Side-chain substitutions in a minibinder for a bacterial histidine phosphatase family protein

The target is a bacterial protein of the histidine phosphatase family.

Target sequence: MLIIVRHGRTAANAKGLLQGRVDNPLDAQGLRQAELIANALGPIDVVVSSPLQRAIQTAEPLGLPCQVDERWIELDYGKWDEKPVSEITKEEWARWRSDSSFTPPGGESLVELDRRVAQACEDLLPEAERLNIAVFTHVSPIKSAVSWVLGVEKQISWNLNVAQAQITRIAIREGRPALVSFNETWHL

Starting binder sequence: HILTAEERKARAPEALRLAEILIDMVFEGDDDSMAKLITYFRIRDIVEGSPEAEKLLAEIAKMLVEAGDDEEEKQEVYELARRVKRALE

Backbone model:
Amino acid sequence: MLIIVRHGRTAANAKGLLQGRVDNPLDAQGLRQAELIANALGPIDVVVSSPLQRAIQTAEPLGLPCQVDERWIELDYGKWDEKPVSEITKEEWARWRSDSSFTPPGGESLVELDRRVAQACEDLLPEAERLNIAVFTHVSPIKSAVSWVLGVEKQISWNLNVAQAQITRIAIREGRPALVSFNETWHL
Amino acid sequence: HILTAEERKARAPEALRLAEILIDMVFEGDDDSMAKLITYFRIRDIVEGSPEAEKLLAEIAKMLVEAGDDEEEKQEVYELARRVKRALE
């Protein structure tokens, strides 16, 4: 099974910026969430994580070796990370909503994100049929992984809500992924 | 589509609620940037055509960039959000 976790709560960085790749640690509540997640996952054989601290720290209560895979890092918003959200124009917003190939200046597109996440999922797929693999990552890669399982167009990302510290479970059945659960929060 | 003044008035409570959601996301360190942008542009669509409300929303966005992990700063931004509602009424 492929089990995908959004990291726990971080220390507040109260910047109205798109903070995709700021390397913030978990806060005290985030550390408690990491313990609750570990109790809810069931048996885990393999741990994969984004390189960011908040994802690695969320995996730590499992007490297993953590394999870092950079393809699970959050979306790169490029120069939009440096701007107040008020400086993003209606035209840029409309293009980003309507064109998944649109790239924030110096960042990556949703198509580029989906490519790296799909490749990461495909690489894990044979092992995930036999083993329970926990992946610790961020909101955008989880939305991308769900789109990959369902074989749907990228616009679905705008309609998904992925709670902090949520669990999503994907079974592999006859070499094919199936979404078993999405956005589990009962453990919190 | 720019709302009429009557339509903006009817949606003033919604603009306040959306602004409170945006403030909460930022002060909680929520890194769901897509959700923050959706929320921001929903407020912007309501306030567009009201110069006072537009200016207040821009002030909120600026304060959210500079805000630390400070409850007094959070309450100051909530007060701006209430002023947005009043500007639409």

All structures here are computed, and every effect on binding is a prediction drawn from them, not a measurement.

The first candidate combines Ser33Leu and Tyr40Asn in the binder's second helix, and predicted affinity falls sharply. In the parent sequence, Ser33 fits against target Leu18 and Tyr77 and hydrogen bonds to the backbone of target Gln19, while Tyr40 covers target Val85 and Ser86. The candidate cannot be placed reliably on the target, so its contacts are unknown. Leucine may crowd a site sized for serine, and asparagine offers less surface than an aromatic ring, but the effects cannot be separated. The starting binder remains the parent sequence.

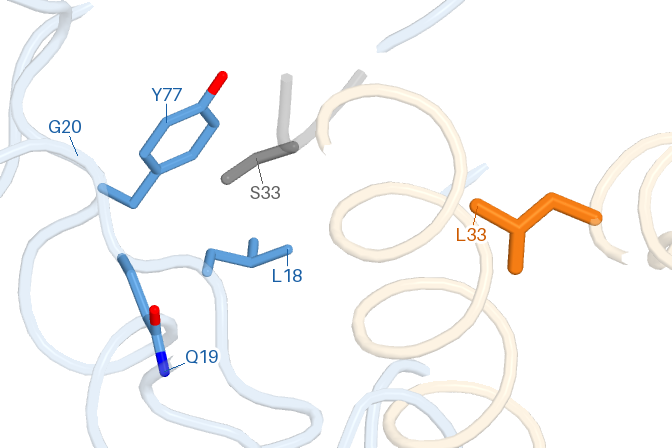
Ser33Leu, laid onto the parent's pose, near target Leu18, Gln19 and Tyr77, with the old side chain gray, the new one orange and target residues blue. In every panel, a dashed line is a polar contact in that particular model; the text follows the consensus of the predictions, so the two can differ.

Asp32Val, alone in the loop before the second helix, reduces predicted binding. Both side chains touch target Val139, but only aspartate forms a salt bridge with target Lys143. Binder Met34 gains contacts with target Tyr77 and Trp96 without making up the difference. The likely inference is that position 32 contributes through its negative charge as well as its shape.

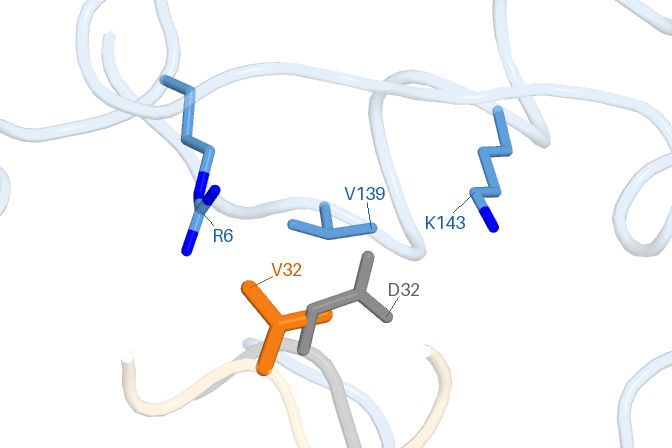
Asp32Val beside target Arg6, Val139 and Lys143.

With Asp32Thr and Val65Ser, predicted affinity also falls. Threonine keeps the contact with target Val139 and loses the bridge to Lys143, suggesting that a hydroxyl cannot stand in for a carboxylate. In the binder's third helix, Ser65 touches target Gly16, whereas valine lay against the nonpolar Leu17 and Pro84. Binder Val26 and Leu37 lose some packing too, so either substitution could contribute.

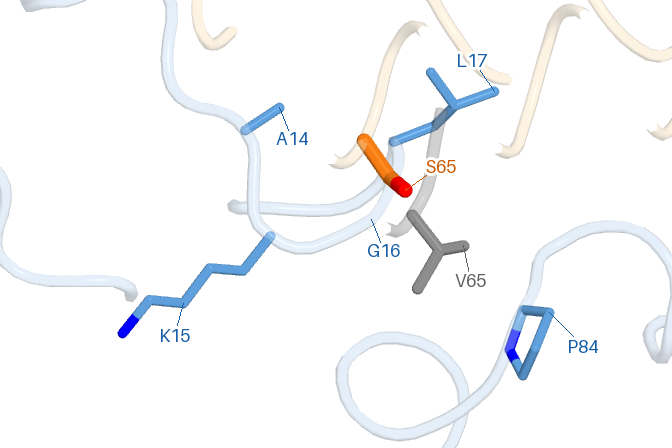
Val65Ser with target Gly16, Leu17 and Pro84.

Pairing Asp31Pro with Phe41Met reduces predicted binding. Binder Asp31 forms salt bridges with target Arg6 and Arg54 and a hydrogen bond with His7. Proline has no charged or polar side-chain group to offer this basic site and only grazes it. Methionine at 41 still reaches target Ile88 and Trp93, but not Thr89 or Lys90. Losing the aspartate is a plausible main cost, although this candidate does not isolate it.

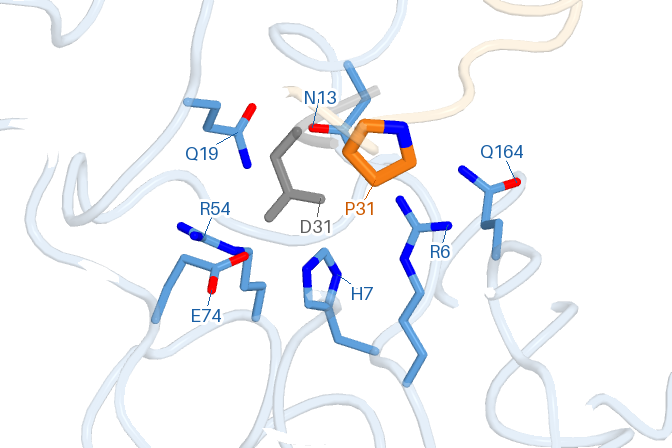
Asp31Pro among target Arg6, His7, Arg54 and Gln164.

The next candidate carries Ile38Asp, Leu64Ile and Val65Met, and predicted binding is improved. Binder Asp38 retains the contacts of isoleucine with target Trp93 and Trp158 and adds a salt bridge to Arg97. Ile64 rests against target Gly16, where Leu64 made a hydrogen bond between backbones, and Met65 reaches target Gly16 as well as Leu17 and Pro84. Elsewhere, the backbone of binder Glu28 bonds to target Arg9, and binder Met34 gains packing against target Tyr77 and Trp96. The new charge pair is an attractive explanation, but credit belongs to the set. All three substitutions enter the parent sequence.

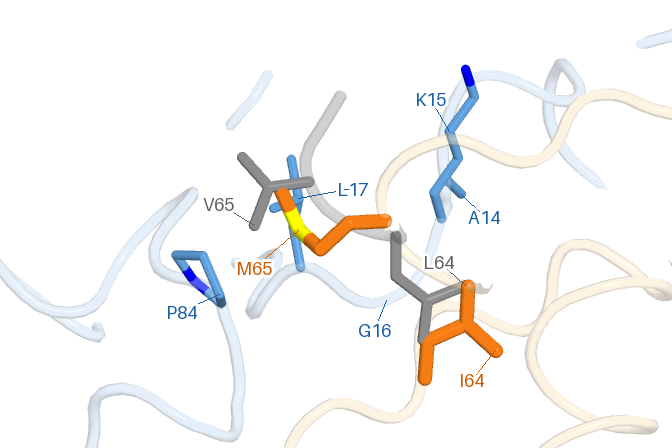
Val65Met and Leu64Ile near target Gly16, Leu17 and Pro84.

Asp32Ser with Asp45Glu causes a large fall in predicted affinity. Serine loses the bridge to target Lys143 and, unlike valine or threonine, hardly reaches Val139. Binder Asp45 had only a marginal contact with target Lys90, and glutamate finds no lasting partner. Losing both charge and packing at 32 could explain the size of the fall, though Glu45 may share in it.

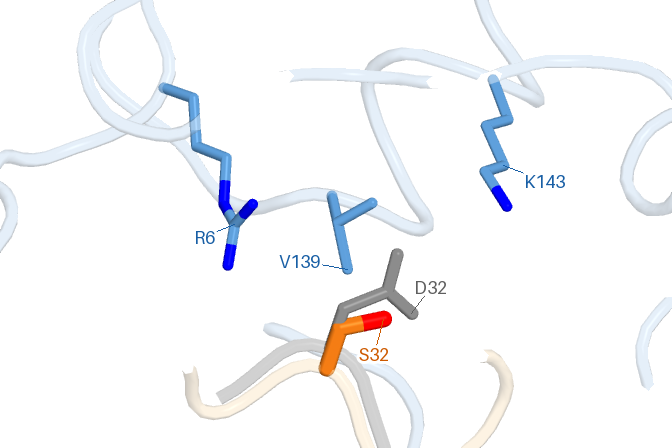
Asp32Ser with target Arg6, Val139 and Lys143.

When Gly29Leu and Asp69Ile are made together, predicted binding is essentially unchanged. Both binder loop positions lie near target Arg9. Leu29 gains packing against it, while Ile69 gives up the salt bridge that aspartate made with it. Hydrogen bonds from binder Glu28 to target Arg9 and from binder Lys36 to target Leu17 also disappear. The gains and losses may cancel, or these contacts may matter little. Neither substitution is kept.

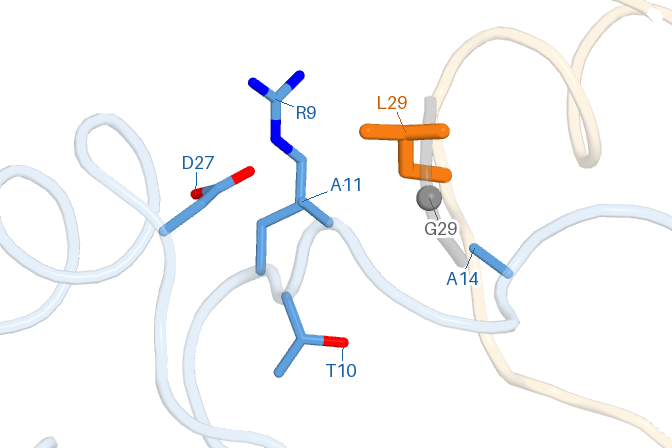
Gly29Leu near target Arg9, Thr10 and Ala14.

Glu28Tyr and Asp38Tyr together reduce predicted binding. Tyr28, in the binder's first helix, loses the backbone hydrogen bond to target Arg9. Tyr38 lies against target Trp93 and Arg97, but it cannot form the salt bridge and no longer meets Trp158. The result fits the idea that target Arg97 is better served by a carboxylate than by a neutral ring.

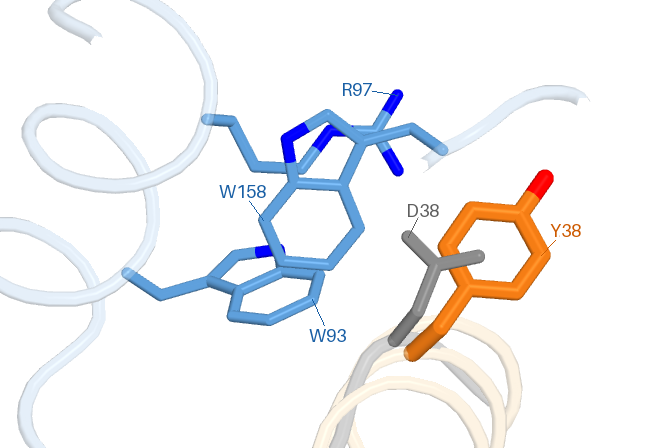
Asp38Tyr with target Trp93, Arg97 and Trp158.

For Glu28Val combined with Leu37His, predicted affinity falls. Binder Leu37 occupies a hydrophobic patch formed by target Leu18, Val85, Ile88, Trp93 and Trp96. Histidine picks up target Leu17 but leaves Ile88 and Trp96, and its polar ring is probably costly to bury there. Val28 also lacks the backbone bond to target Arg9, so the histidine need not be the only cause.

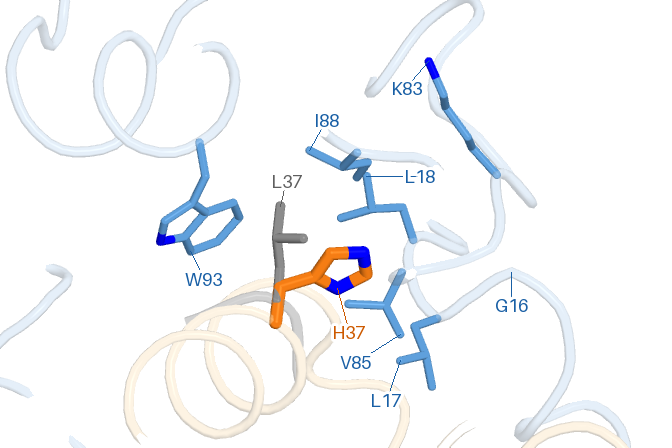
Leu37His among target Leu17, Leu18, Val85, Ile88 and Trp93.

The adjacent substitutions Lys36Trp and Leu37Trp reduce predicted binding. Trp37 keeps the partners of leucine and adds target Trp80. Trp36 leans on target Val85, giving up the hydrogen bonds that lysine donated to the backbone of target Lys15 and Leu17. Nearby, binder Ser33 now bonds to the backbone of target Leu17 instead of Gln19 and loses Tyr77. The large rings appear to add packing at the expense of well-placed polar contacts.

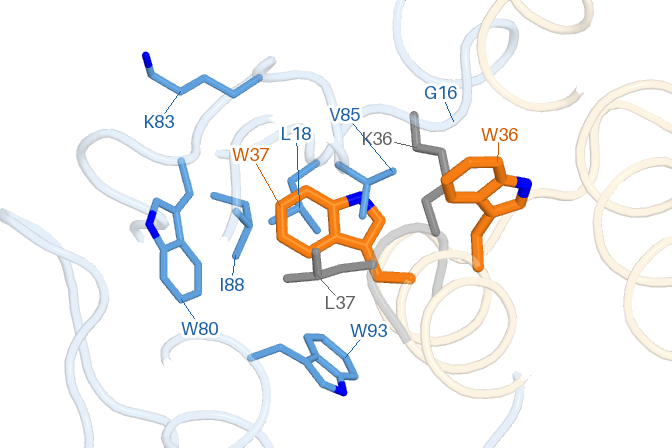
Leu37Trp and Lys36Trp with target Leu18, Trp80, Val85, Ile88 and Trp93.

A candidate with Tyr40Arg, Ile64Val and Ala67Phe shows reduced predicted binding. Arg40 stays against target Val85 and Ser86 and even adds hydrogen bonds to the backbone of Ser86 and Ile88. The shorter Val64 has only a faint contact with target Gly16, and Phe67, like alanine, merely brushes target Lys15. Binder Met34 loses target Tyr77. These mixed changes do not clearly explain the result.

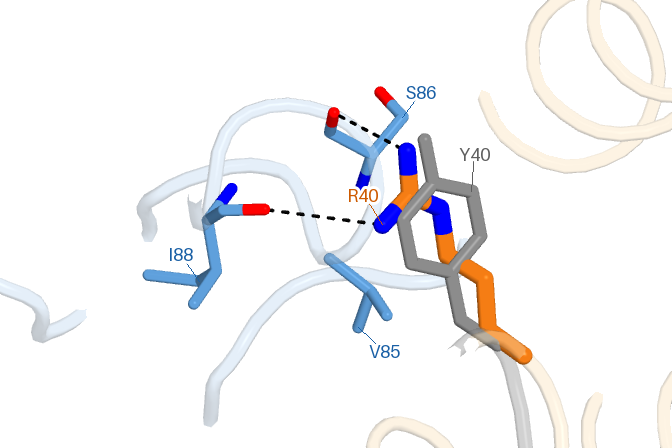
Tyr40Arg beside target Val85, Ser86 and Ile88.

With the single substitution Phe41His, predicted affinity rises. Histidine keeps a flat ring against target Thr89, Lys90 and Trp93, and it hydrogen bonds to the backbone of target Ile88, which a phenyl ring cannot do. Contacts shift elsewhere too: binder Gly29 and Asp31 engage target Asn13, while binder Leu37 loses target Leu18. The gain belongs to this substitution, probably through its new hydrogen bond. Histidine made no such bond at position 37, which suggests that a polar ring pays off where it has a partner. His41 joins the parent sequence.

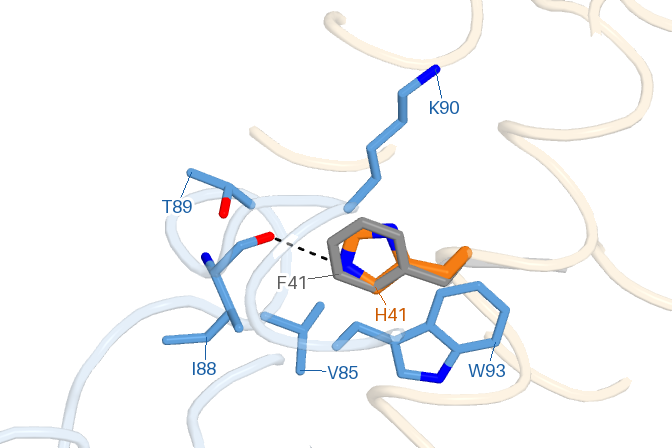
Phe41His with target Ile88, Thr89, Lys90 and Trp93.

Met34Asp together with His41Arg greatly reduces predicted binding. Binder Met34 sits in a largely nonpolar pocket lined by target Trp96, Leu110, Ser157 and Trp158. Aspartate hydrogen bonds to target Tyr77 and Trp96 but loses Leu110 and Ser157, and those bonds may not repay the cost of removing a charge from water. Arg41 forfeits the bond to target Ile88 and brings its positive charge close to target Arg97. Both changes are plausible causes.

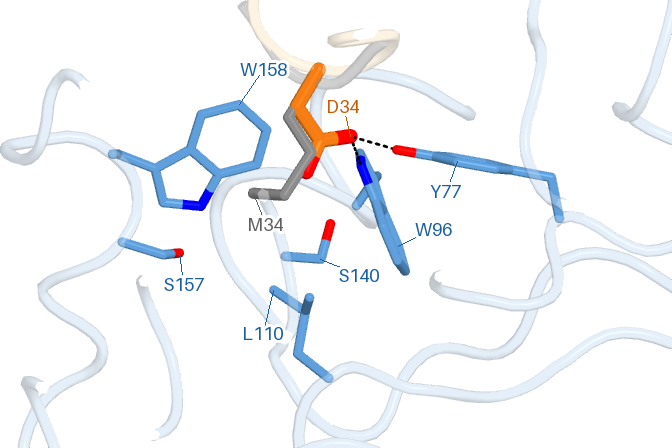
Met34Asp among target Tyr77, Trp96, Leu110, Ser157 and Trp158.

Val26Trp, Gly29Asp and Asp38Tyr come next, and predicted affinity falls steeply. Trp26 extends from target Lys15 to Gly16. Asp29 forms a salt bridge with target Arg9, but the backbone hydrogen bonds that glycine made to target Asn13 and Gln164 are gone. Tyr38 again removes the bridge to target Arg97, here along with a hydrogen bond to Trp93. Both candidates containing Tyr38 fare worse, which supports a role for Asp38 without proving it.

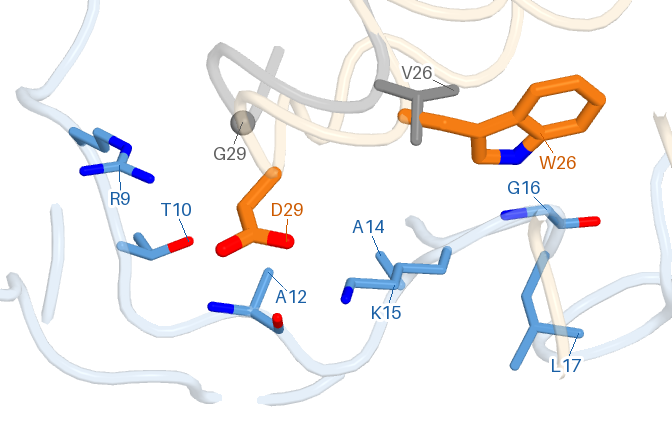
Gly29Asp and Val26Trp near target Arg9, Ala12, Lys15 and Gly16.

On combining Lys36Arg, Arg44Trp and Ala67Glu, predicted binding is much reduced. Arg36 preserves the positive charge, yet it lies against target Gly16 and Val85 instead of bonding to the backbone of Lys15 and Leu17. The compact amino group of lysine may fit those carbonyls better than a broad guanidinium group. Trp44 keeps contact with target Lys90 while removing a like-charge pairing, and Glu67 finds no consistent partner. Binder Val26, Glu28 and Gly29 also lose contacts, so the cause cannot be pinned to one position.

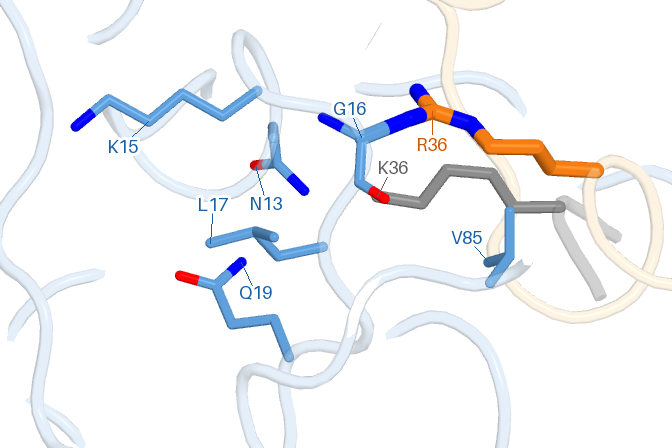
Lys36Arg with target Lys15, Gly16, Leu17 and Val85.

Ser33Gln with Ala61Leu reduces predicted binding. Glutamine keeps the contacts of serine with target Leu18, Tyr77 and the Gln19 backbone, and Leu61 remains at the fringe, near target Val85 and Ser86. The losses appear in the neighbors: binder Gly29 and Asp31 leave target Asn13, and binder Met34 leaves target Ser157. A larger residue at 33 may displace its surroundings, as was suspected for leucine, although the evidence is indirect.

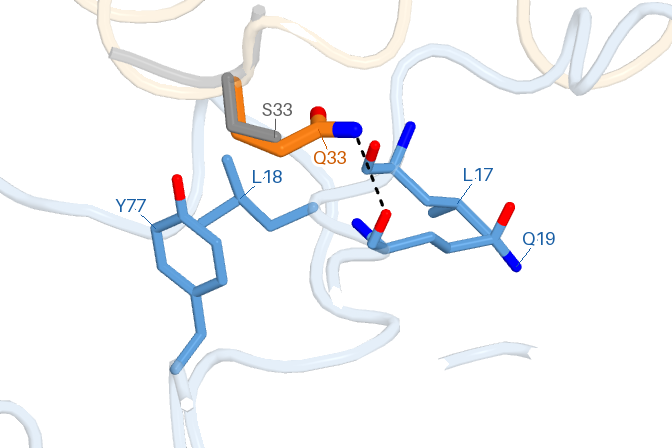
Ser33Gln beside target Leu18, Gln19 and Tyr77.

When Phe27Tyr is paired with Met65Val, predicted affinity rises. Either ring at binder position 27 only skims target Arg9. Met65 touches just target Pro84 in the current parent sequence, whereas valine, the starting residue, meets both Leu17 and Pro84. Binder Lys36 adds a hydrogen bond to target Gln19, while binder Gly29 loses its bond to target Asn13. A closer fit at 65 is a reasonable inference, and it cautions against crediting methionine for the earlier gain, but Tyr27 may also contribute. Both substitutions are carried forward.

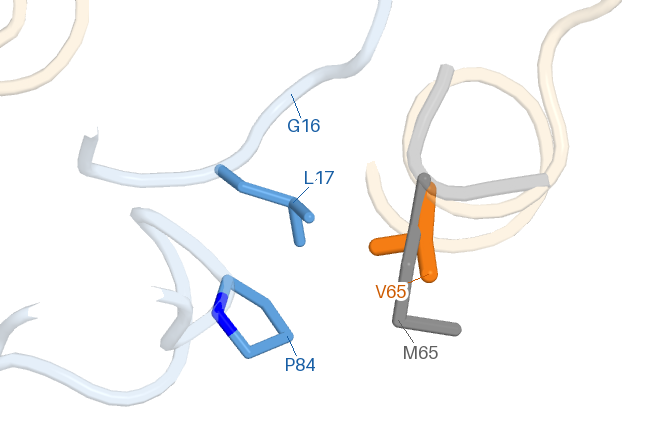
Met65Val with target Gly16, Leu17 and Pro84.

A candidate bearing Asp30Asn, Tyr40Phe and Ile64Arg has strongly reduced predicted binding. Neutral Asn30 loses the salt bridge to target Arg6 and touches Ala163 instead, and binder Asp31 loses its own bridge to target Arg54. Phe40 preserves the packing against target Val85 and Ser86. Arg64 gives up both the packing and the backbone hydrogen bond with target Gly16. The contacts implicate positions 30 and 64 more than the missing hydroxyl at 40, and the parent sequence is retained.

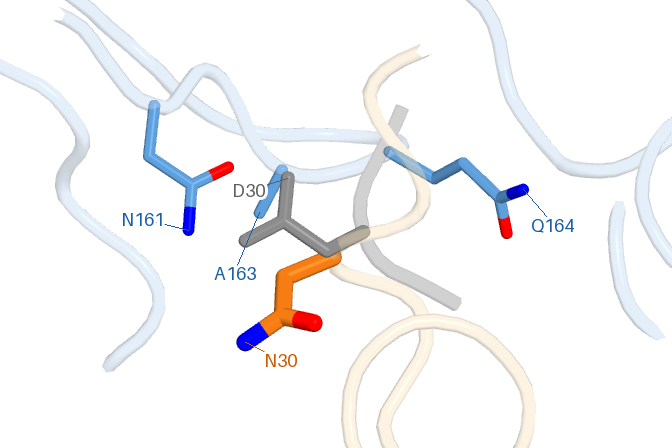
Asp30Asn, with the parent laid onto the candidate's pose, near target Asn161, Ala163 and Gln164.

The best design overall differs from the start by Phe27Tyr, Ile38Asp, Phe41His and Leu64Ile. Its predicted binding is greatly improved over the start, and its interface is modeled with confidence.

Final binder sequence: HILTAEERKARAPEALRLAEILIDMVYEGDDDSMAKLDTYHRIRDIVEGSPEAEKLLAEIAKMIVEAGDDEEEKQEVYELARRVKRALE

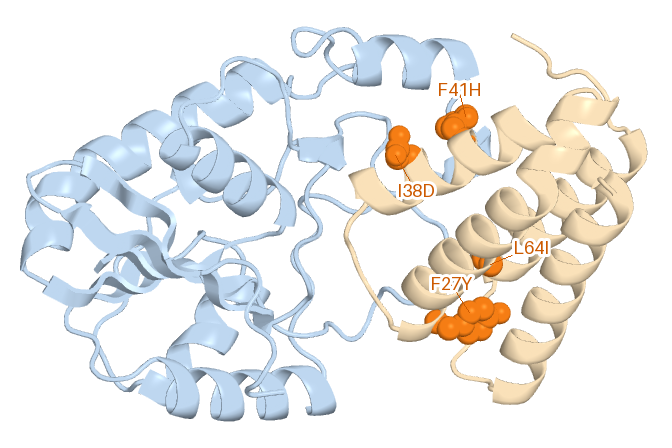
The whole final complex, with the target pale blue, the binder pale orange and the side chains that differ from the start as orange spheres.

Against this target, the predictions favor an acidic loop followed by a helix that mixes nonpolar packing with precisely placed polar groups. In the loop, binder Asp30 and Asp31 serve the target's Arg6, His7 and Arg54 site, and binder Asp32 pairs with target Lys143. Along the helix, binder Met34 and Leu37 fill the hydrophobic surface around target Trp93, Trp96 and Trp158, and binder Tyr40 covers target Val85 and Ser86. A small serine at 33, lysine at 36 and histidine at 41 hydrogen bond to the target's backbone, while aspartate at 38 meets target Arg97. In the third helix, branched nonpolar residues at 64 and 65 suit target Gly16, Leu17 and Pro84.

The evidence is most direct for binder Asp32 and His41, where single substitutions isolate the effect, and the other preferences are inferred from combinations. On that basis, the predictions favor binders that avoid neutral replacements for the aspartates at 30 to 32 and at 38, polar groups at 34 and 37, added bulk at 33 and 36, and arginine at 41 or 64.